The target is a DsrE family protein from the Terrabacteria group.

Target sequence: MAVITVKVSGAPYGSEAFYNTMRFVLAALSEGHEVNVFLLGDAVAAARKGQETPEFPGLLEGAMPNAEELLKSAIRMGARVKACGVCCKQRAITQEDMVEGCSIGSMKDLANWIVYSDKSVDF

Starting binder sequence: GLSFSDMRLLYKIFTILRRAIAQGKLDNPEPVFEQIEEVIKEFGVDLKEVIEKLENEDNINELPEDVREEFEKNPKFRELLKKLIEYLKERA

Backbone model:
């Protein structure tokens, strides 16, 4: 069993980066590891409440996976989630806008998480 | 202060305890304590040294804010930590 800090900076939609990050996080949690998730840059938008991912008729793939639901799933499995405070301010995201279980964090928080974890992974 | 290895061990112990509380394992914590004992063995540290470090509250103040706040704000966490220390003392 390990403590893993995962940091992600890619937007929650428009690429696979956030999706693949959350697949890793969910897999690590299911293997019994402790996971810290730090959201940077555009990734902080994943923490907003009320995201909708509509399906498009006639497409096999449909809508992109719902980033809020992926994050909630990780939180239910025990992930600790923080979002960069500066990045949130730049995007007009407040603590009240975020899903339960996600909190505002600083670069000091991220540094401490990385220093005292067994592994860190950057997406 | 604590060595880098000691800080990693204590942080790992505290994160395991925090998850056990979140999962409602307070009534039967022995499997969690066995898991922690295996972690201590993997670090190769003497149990008596770990017990001393866990009992010293100054060491807790050196840990990352998330686990330090859990210790300060959650009586169930402090209770579980005491039970862990008792468990480890019986095995030292």
């Amino acid at each position: 069993m390990a403590v893993i800090t995962v940091k992600v900076s890619g937007a929650p939609y428009g690429s696979e980066a956030f999706y693949n990050t959350m697949r890793f996080v969910l897999a690590a949690l299911s293997e019994g590891h402790e996971v810290n998730v730090f959201l940077l840059g555009d990734a902080v938008a994943a923490a907003r409440k009320g995201q909708e991912t509509p399906e498009f008729p006639g497409l096999l793939e449909g809508a992109m996976p719902n980033a809020e639901e992926l994050l909630k799933s990780a939180i239910r499995m025990g992930a600790r989630v923080k979002a960069c405070g500066v990045c949130c301010k730049q995007r007009a995201i407040t603590q009240e806008d975020m899903v339960e279980g996600c909190s505002i964090g600083s670069m000091k928080d991220l540094a401490n998480w990385i220093v005292y974890s067994d592994k860190s992974v950057d997406f | 202060g604590l060595s880098f290895s000691d800080m990693r061990l204590l942080y790992k112990i505290f994160t395991i305890l925090r998850r056990a509380i979140a999962q409602g394992k307070l009534d039967n914590p022995e499997p969690v304590f066995e898991q922690i004992e295996e972690v201590i063995k993997e670090f190769g540290v003497d149990l008596k040294e770990v017990i001393e470090k866990l009992e010293n509250e100054d060491n807790i103040n050196e840990l990352p804010e998330d686990v330090r706040e859990e210790f300060e704000k959650n009586p169930k966490f402090r209770e579980l930590l005491k039970k862990l220390i008792e468990y480890l003392k019986e095995r030292a």

Every structure and outcome here is computed by a prediction model, and none has been measured at the bench.

## Mutant 1: R8Y/D66E

Introducing R8Y/D66E into the binder lowers its predicted affinity for the target. An aromatic ring replaces a positive charge on the binder's helix 1, and an acid on helix 5 grows longer. Neither the starting design nor this mutant docks reliably, so there are no contacts to explain the difference. The starting design remains the parent sequence.

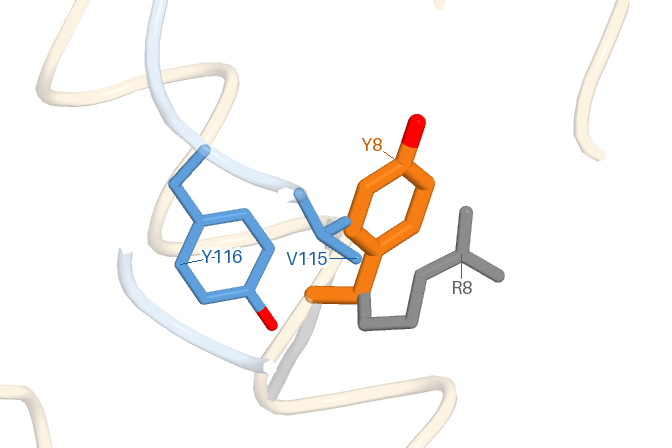
R8Y near target Val115 and Tyr116, with the old binder overlaid on the new pose and the old side chain in gray, the new one in orange and target residues in blue. These views use one predicted model apiece and draw its polar contacts as dashes; the text counts only contacts that most of the models share.

## Mutant 2: K12Y/I16N/R18K

After K12Y/I16N/R18K, the predicted affinity is lower. All three sit on helix 1, which loses a positive charge and trades a hydrophobic side chain for an amide less suited to a helix. The binder's placement is still uncertain, so the cause is too, and the parent sequence stands.

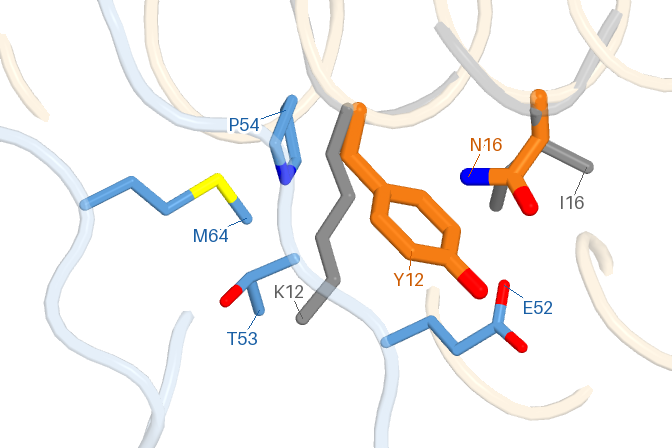
K12Y and I16N with target Glu52, Thr53, Pro54 and Met64, the old binder overlaid on the new pose.

## Mutant 3: R8K/T15V/I16L/R19F

When R8K/T15V/I16L/R19F is introduced into the parent sequence, modelled binding declines. Valine at 15 and phenylalanine at 19 make helix 1 greasier, while the other two substitutions are conservative. No dependable complex emerges to tell us which matters, and none is kept.

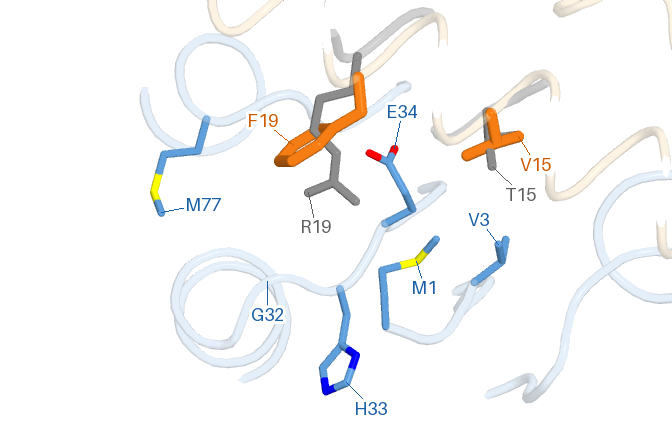
R19F and T15V with target Met1, Val3, Gly32, His33, Glu34 and Met77.

## Mutant 4: Y11R/R18K/Q35R

The Y11R/R18K/Q35R mutant is predicted to destabilize binding. It removes an aromatic ring from helix 1 and adds positive charge there and on helix 2. Again the binder has no well-defined position on the target, so I cannot read a mechanism from it. The parent sequence is unchanged.

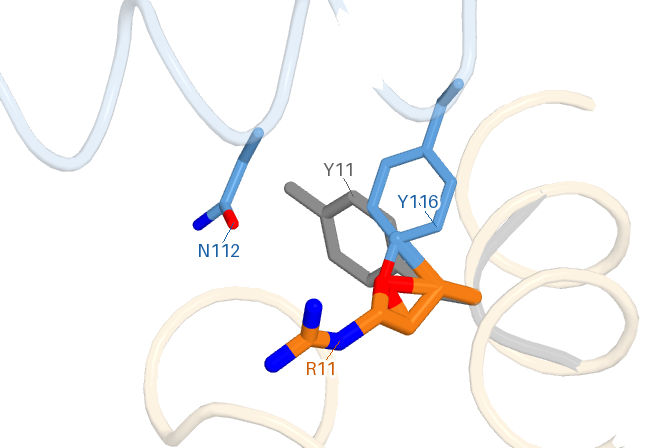
Y11R near target Asn112 and Tyr116, the old binder overlaid on the new pose.

## Mutant 5: T15A

For the T15A mutant, binding is expected to improve. The binder now settles into a defined pose, with Ala15 on helix 1 resting against Glu34 on a target strand. Alanine favors a helix more than the beta-branched threonine does and takes less room, so I infer that it steadies the helix or eases its approach to the strand. This single substitution earns the credit and enters the parent sequence.

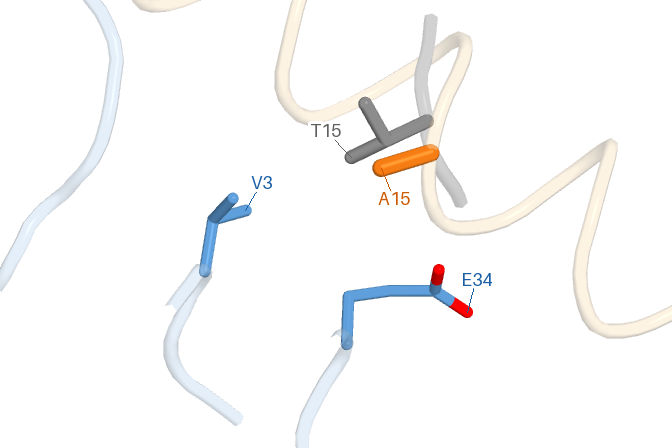
T15A beside target Val3 and Glu34.

## Mutant 6: F4M/A15N/E69K

Introducing F4M/A15N/E69K lowers the predicted affinity, and the pose becomes uncertain again. In the parent sequence, binder Phe4 lies against target Val115 and Tyr116, Ala15 meets Glu34, and Glu69 on helix 5 has no lasting contact. Methionine lacks the flat ring, and asparagine is a poor helix former. Either could be responsible, though the charge reversal at 69 is not excluded. All three are dropped.

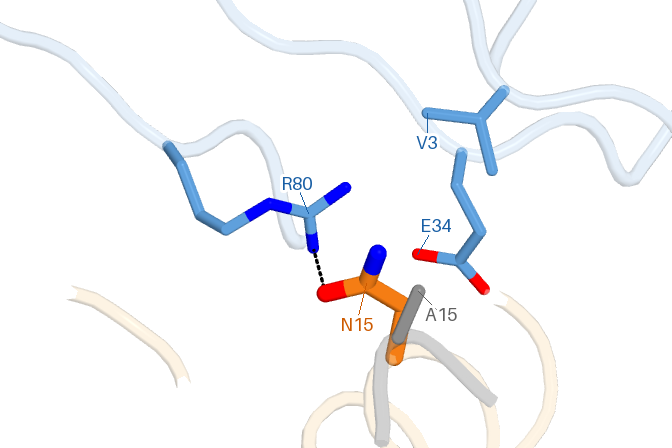
A15N with target Val3, Glu34 and Arg80.

## Mutant 7: M7Y

After M7Y, the computed affinity is lower. Met7 on the binder's helix 1 leans on target Tyr116, and with tyrosine in its place the complex is no longer reliably defined. Pairing two aromatics may sound attractive, but a rigid, bulky ring probably fits this spot less easily than a flexible methionine. Met7 stays for now.

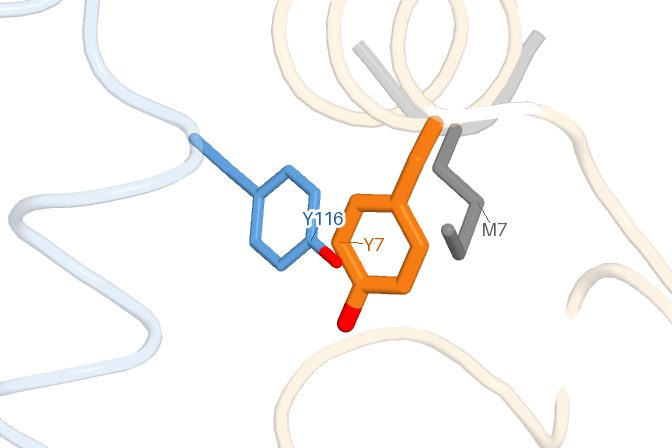
M7Y beside target Tyr116.

## Mutant 8: M7S/I51A/F77L

When M7S/I51A/F77L goes into the parent sequence, predicted binding improves. Binder Ser7 still touches target Tyr116, while positions 51 and 77, on helices 3 and 6, make no steady contact before or after. Further along helix 1, Arg18 gains a salt bridge to target Glu34. A smaller residue at 7 may let the helix seat better, which would agree with the tyrosine result, but the other two could act through the binder's fold. All three are carried forward.

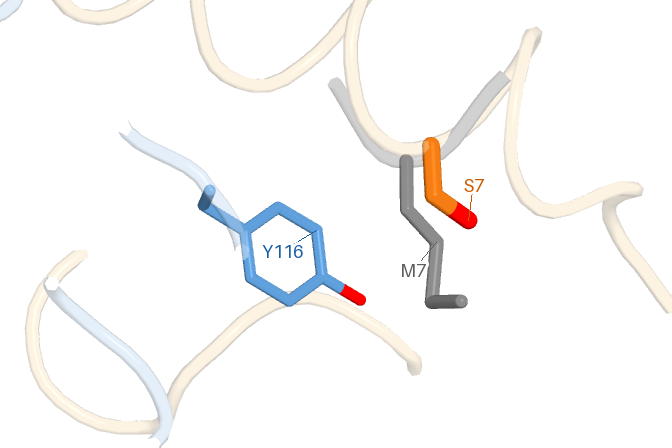
M7S beside target Tyr116.

## Mutant 9: S7E/R8K/Q35E

S7E/R8K/Q35E comes out as destabilizing in the predicted complex. Binder Glu7 hydrogen-bonds to target Tyr116, but Lys8 only grazes the target where Arg8 had a salt bridge to Asp118. Glu35 on helix 2 remains marginal, near Met1 and Gly32.

Elsewhere, binder Phe4 and Lys12 gain contact with Tyr116 and Val3, respectively, while Arg19 gives up hydrogen bonds to the backbone of Leu29 and Met77 for one to Gly32. That rearrangement may be costly, as may adding acids to a binder that faces Glu34 and Asp118. We keep the parent sequence.

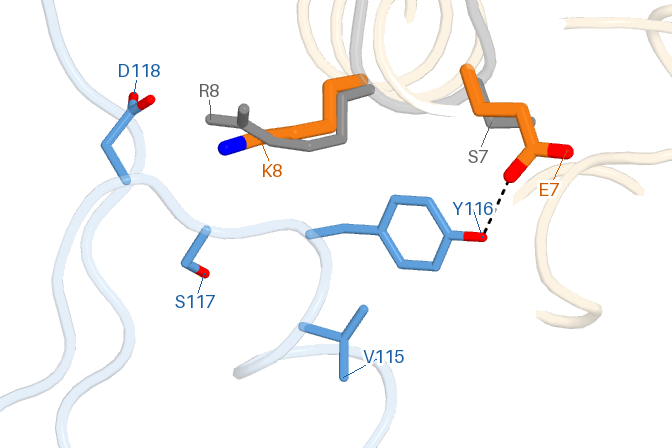
R8K and S7E with target Val115, Tyr116, Ser117 and Asp118.

## Mutant 10: R18E/R19Q/P64K

For R18E/R19Q/P64K, binding is expected to deteriorate sharply, and no reliable pose survives. In the parent sequence, binder Arg18 pairs with target Glu34, hydrogen-bonds to the Gly78 backbone and lies along Arg80 despite their like charges. Arg19 bonds to the backbone of Leu29 and Met77, and Pro64, in a binder loop, sits against Tyr116.

Arginine's long reach and spread of hydrogen-bond donors suit exposed backbone carbonyls. Glutamate cannot donate to them, and glutamine is shorter and uncharged. Losing these anchors together with the proline plausibly explains the drop, and the mutant is discarded.

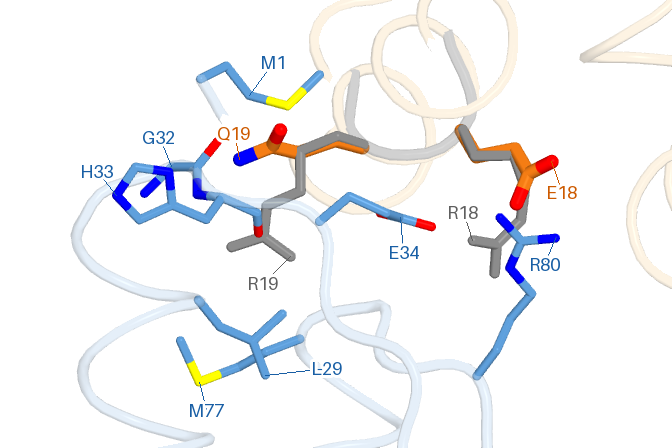
R19Q and R18E with target Leu29, Gly32, His33, Glu34, Met77 and Arg80, the mutant overlaid on the earlier design's pose.

## Mutant 11: R18H/A22K/D66Y

Introducing R18H/A22K/D66Y greatly lowers the predicted affinity and leaves the docking unresolved. Histidine is probably too short to reproduce the contacts of binder Arg18. Lysine puts a long, charged side chain where Ala22 just brushes target Arg76, Met77 and Gly78. On helix 5, tyrosine removes the carboxylate with which Asp66 forms a salt bridge to Arg80 and a hydrogen bond to Trp113. Any of these could hurt, and none is retained.

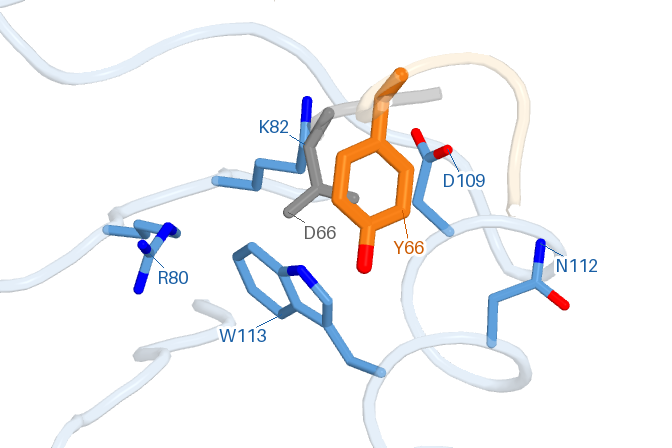
D66Y with target Arg80, Lys82, Asp109, Asn112 and Trp113.

## Mutant 12: R8K/Q23L/E70D

After R8K/Q23L/E70D, the modelled affinity is higher. Binder Lys8 gives up the arginine's salt bridge to target Asp118 and lies against Tyr116. Leu23, on helix 1, makes a hydrophobic contact with Met77, whereas glutamine only skimmed Gly32. On helix 5, Asp70 forms a salt bridge to Arg80 that the longer glutamate did not hold.

Binder Lys12 also picks up Val3 and Arg19 picks up Gly78, while Arg18 loses its bridge to Glu34. R8K has already appeared in two unfavorable mutants, so I suspect the gain comes from Leu23 or Asp70, though neither is isolated. This becomes the parent sequence.

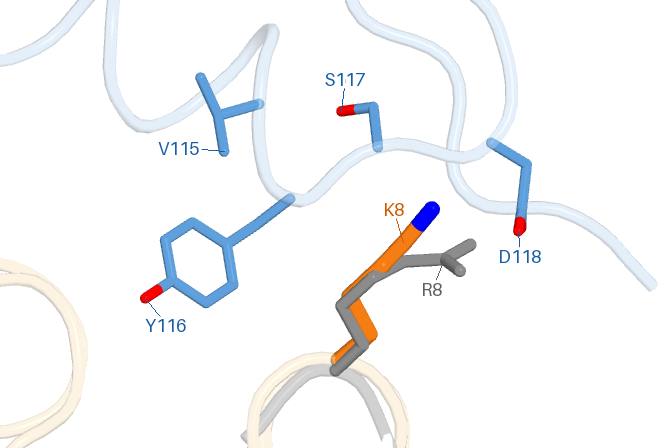
R8K with target Val115, Tyr116, Ser117 and Asp118.

## Mutant 13: F4V/E62Y/D70S

When F4V/E62Y/D70S is introduced, computed binding declines. Binder Val4 no longer holds the phenylalanine's contact with target Val115 and Tyr116, and Ser70 loses the salt bridge to Arg80. Binder Asp66 also loses its bridge to Arg80, and Lys12 its hydrogen bond to the Met1 backbone. Tyr62 on helix 4 adds a backbone hydrogen bond with Tyr116, which the glutamate scarcely reached, but that apparently does not repay the lost hydrophobic and charged contacts. The parent sequence stands.

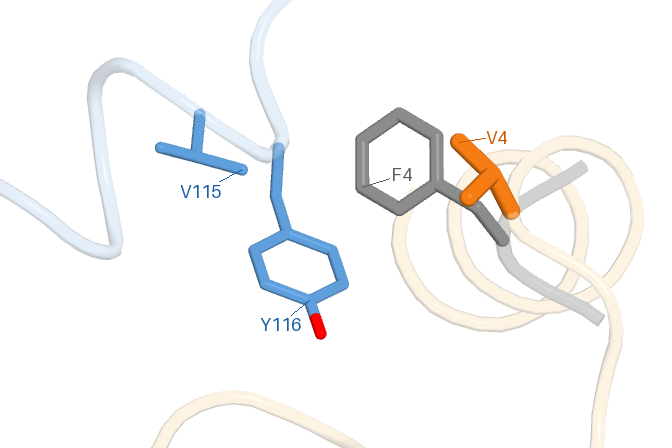
F4V beside target Val115 and Tyr116.

## Mutant 14: A22V/D27K

The A22V/D27K mutant is predicted to stabilize binding. Binder Val22 rests on Gly78, in a target loop that alanine only just reached. Glycine leaves its backbone exposed, and a modestly larger nonpolar neighbor could cover it well. Position 27, in a binder loop, has no steady contact as either residue, although reversing its charge might matter indirectly. Both substitutions are carried forward.

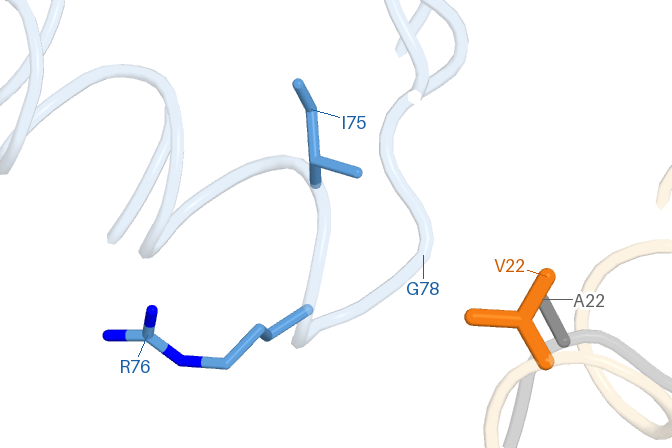
A22V with target Ile75, Arg76 and Gly78.

## Mutant 15: Y11F/Q35K/E38R/N74D

For Y11F/Q35K/E38R/N74D, the prediction is that binding improves. Binder Phe11 loses the tyrosine's hydrogen bond to target Asn36 but keeps its ring against Tyr116. Where Gln35 hardly reached Met1, Lys35 lies along it, hydrogen-bonds to the Gly32 backbone and forms a salt bridge with Glu34. Arg38 on helix 2 and Asp74 in a loop, like their predecessors, make no steady contact.

Binder Phe4 also gains contact with Tyr116, and Asp66 a salt bridge to Lys82. Lys35 is the most obvious candidate for the gain, and the opposite charge there was part of an unfavorable mutant, but the four substitutions cannot be separated. All enter the parent sequence.

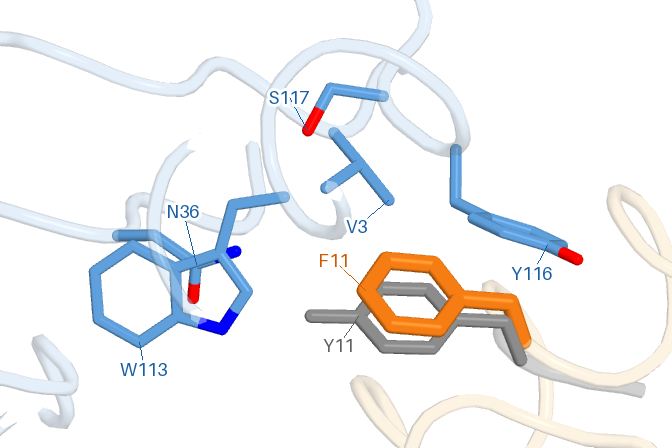
Y11F with target Val3, Asn36, Trp113, Tyr116 and Ser117.

## Mutant 16: K12R

Introducing K12R lowers the predicted affinity. Binder Lys12 lies across target Met1 and Val3 and forms a salt bridge with Asp118. Arginine keeps the Val3 contact and the bridge, but trades the packing against Met1 for a hydrogen bond to its backbone, and binder Phe4 loses touch with Tyr116. Since the charge is the same, I infer that shape matters: the broader guanidinium may nudge helix 1 out of its seat. Lys12 stays.

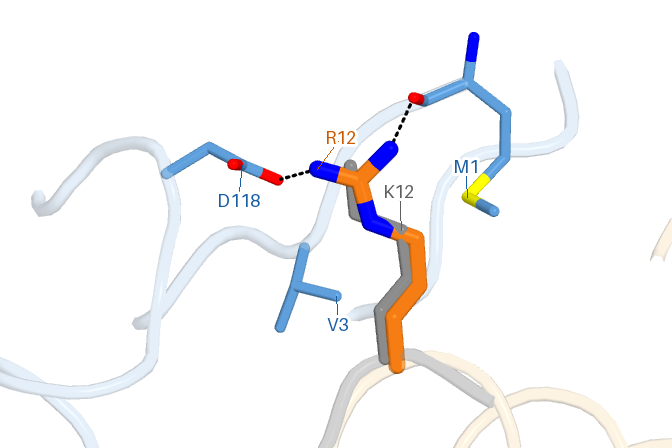
K12R with target Met1, Val3 and Asp118.

## Mutant 17: A15Q/K35R/E65Q

After A15Q/K35R/E65Q, the predicted affinity is about the same. Binder Gln15 keeps the contact with target Glu34 and extends to Val3. Arg35 preserves the bonds to Gly32 and Glu34 but no longer lies along Met1. Gln65 on helix 5 loses a faint contact with Lys108, and Phe4 slips off Tyr116.

Gains and losses may cancel. Position 15 can evidently hold something larger than alanine, and since glutamine also suits a helix, helix preference may explain that site better than size. The parent sequence is retained.

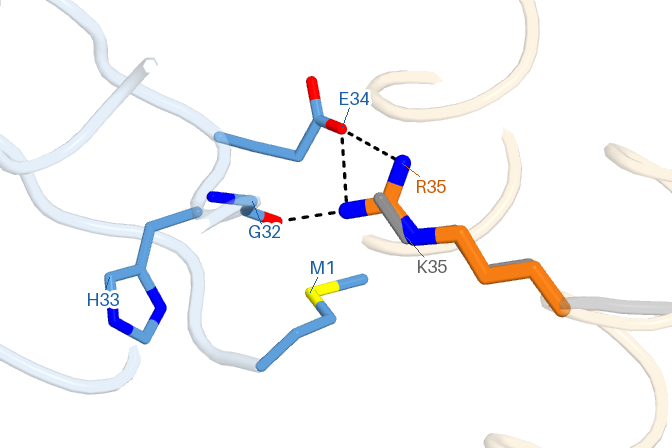
K35R with target Met1, Gly32, His33 and Glu34.

## Mutant 18: F4V/K12R/R18L

When F4V/K12R/R18L is introduced into the parent sequence, modelled binding falls steeply and the pose is lost. Valine removes the binder ring that covers target Val115 and Tyr116, and K12R is already unfavorable alone. Leucine cannot make the side-chain hydrogen bond from Arg18 to the Gly78 backbone. It does remove a positive charge beside target Arg80, but any relief seems outweighed by weakening helix 1 at several points. None is kept.

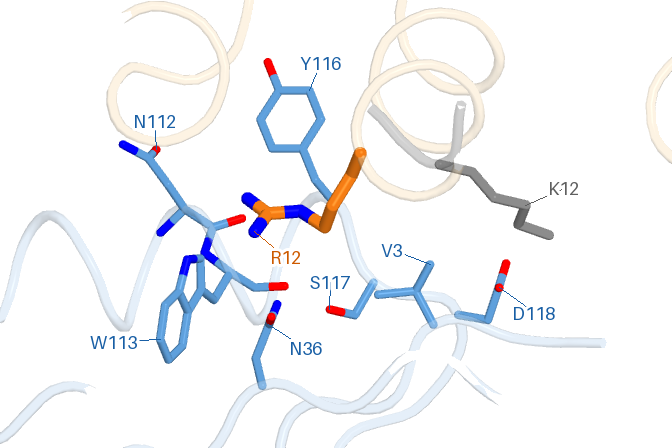
K12R with target Val3, Asn36, Tyr116, Ser117 and Asp118, the mutant overlaid on the earlier design's pose.

## Mutant 19: F11A/K12F/L23W

F11A/K12F/L23W is predicted to be strongly destabilizing, with no dependable docking. Alanine strips the binder's Phe11 ring from target Tyr116, phenylalanine at 12 cannot form a salt bridge with Asp118, and tryptophan may be too bulky where Leu23 meets Met77. Their separate shares are unknown, and the parent sequence stands.

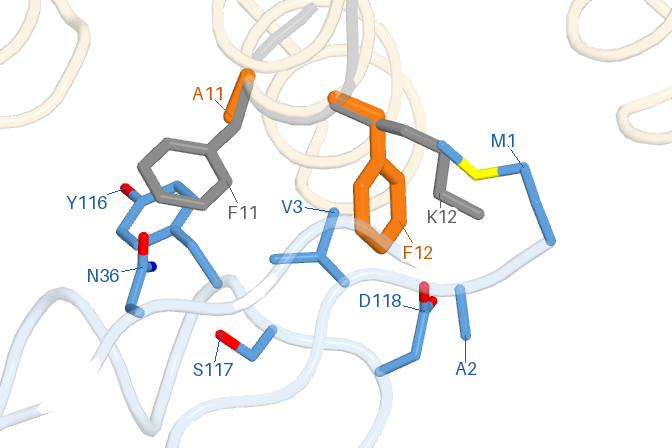
K12F and F11A with target Met1, Val3, Asn36, Tyr116 and Asp118, the mutant overlaid on the earlier design's pose.

## What this target wants

The best design overall is mutant 15, which accumulates T15A, M7S/I51A/F77L, R8K/Q23L/E70D, A22V/D27K and Y11F/Q35K/E38R/N74D. Its predicted binding is far better than that of the starting design, and its interface is modelled with confidence.

Final binder sequence: GLSFSDSKLLFKIFAILRRAIVLGKLKNPEPVFEKIERVIKEFGVDLKEVAEKLENEDNINELPEDVREDFEKDPKLRELLKKLIEYLKERA

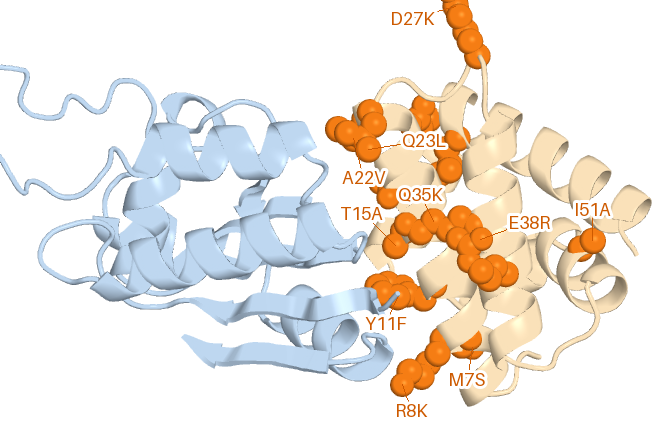
The whole final complex, with the target in pale blue, the binder in pale orange and side chains that differ from the start as orange spheres.

The predictions favor a binder whose helix 1 carries most of the interface. At one end, binder Phe4, Ser7, Lys8 and Phe11 gather around target Tyr116, joined by Pro64 from a loop; the preference appears to be for aromatic rings at 4 and 11 and a small residue at 7. In the middle, Lys12 spans target Met1, Val3 and Asp118, while a helix-friendly residue at 15 and Ile16 meet Glu34. Further on, Arg18 and Arg19 donate hydrogen bonds to the target backbone at Gly78, Leu29, His33 and Met77, and a medium-sized hydrophobic residue at 23 covers Met77.

Beyond that helix, the models favor complementary charges: a positive side chain at binder position 35 for target Glu34 and the Gly32 backbone, and aspartates at 66 and 70 for Arg80, with Asp66 also engaging Lys82 and Trp113.

The clearest things to avoid are tyrosine at 7, arginine at 12 and a return to threonine at 15, each disfavored in a single-substitution comparison. The evidence from combined substitutions is less direct, but it argues against removing the rings at 4 and 11, the arginines at 18 and 19, or the acids facing target Arg80.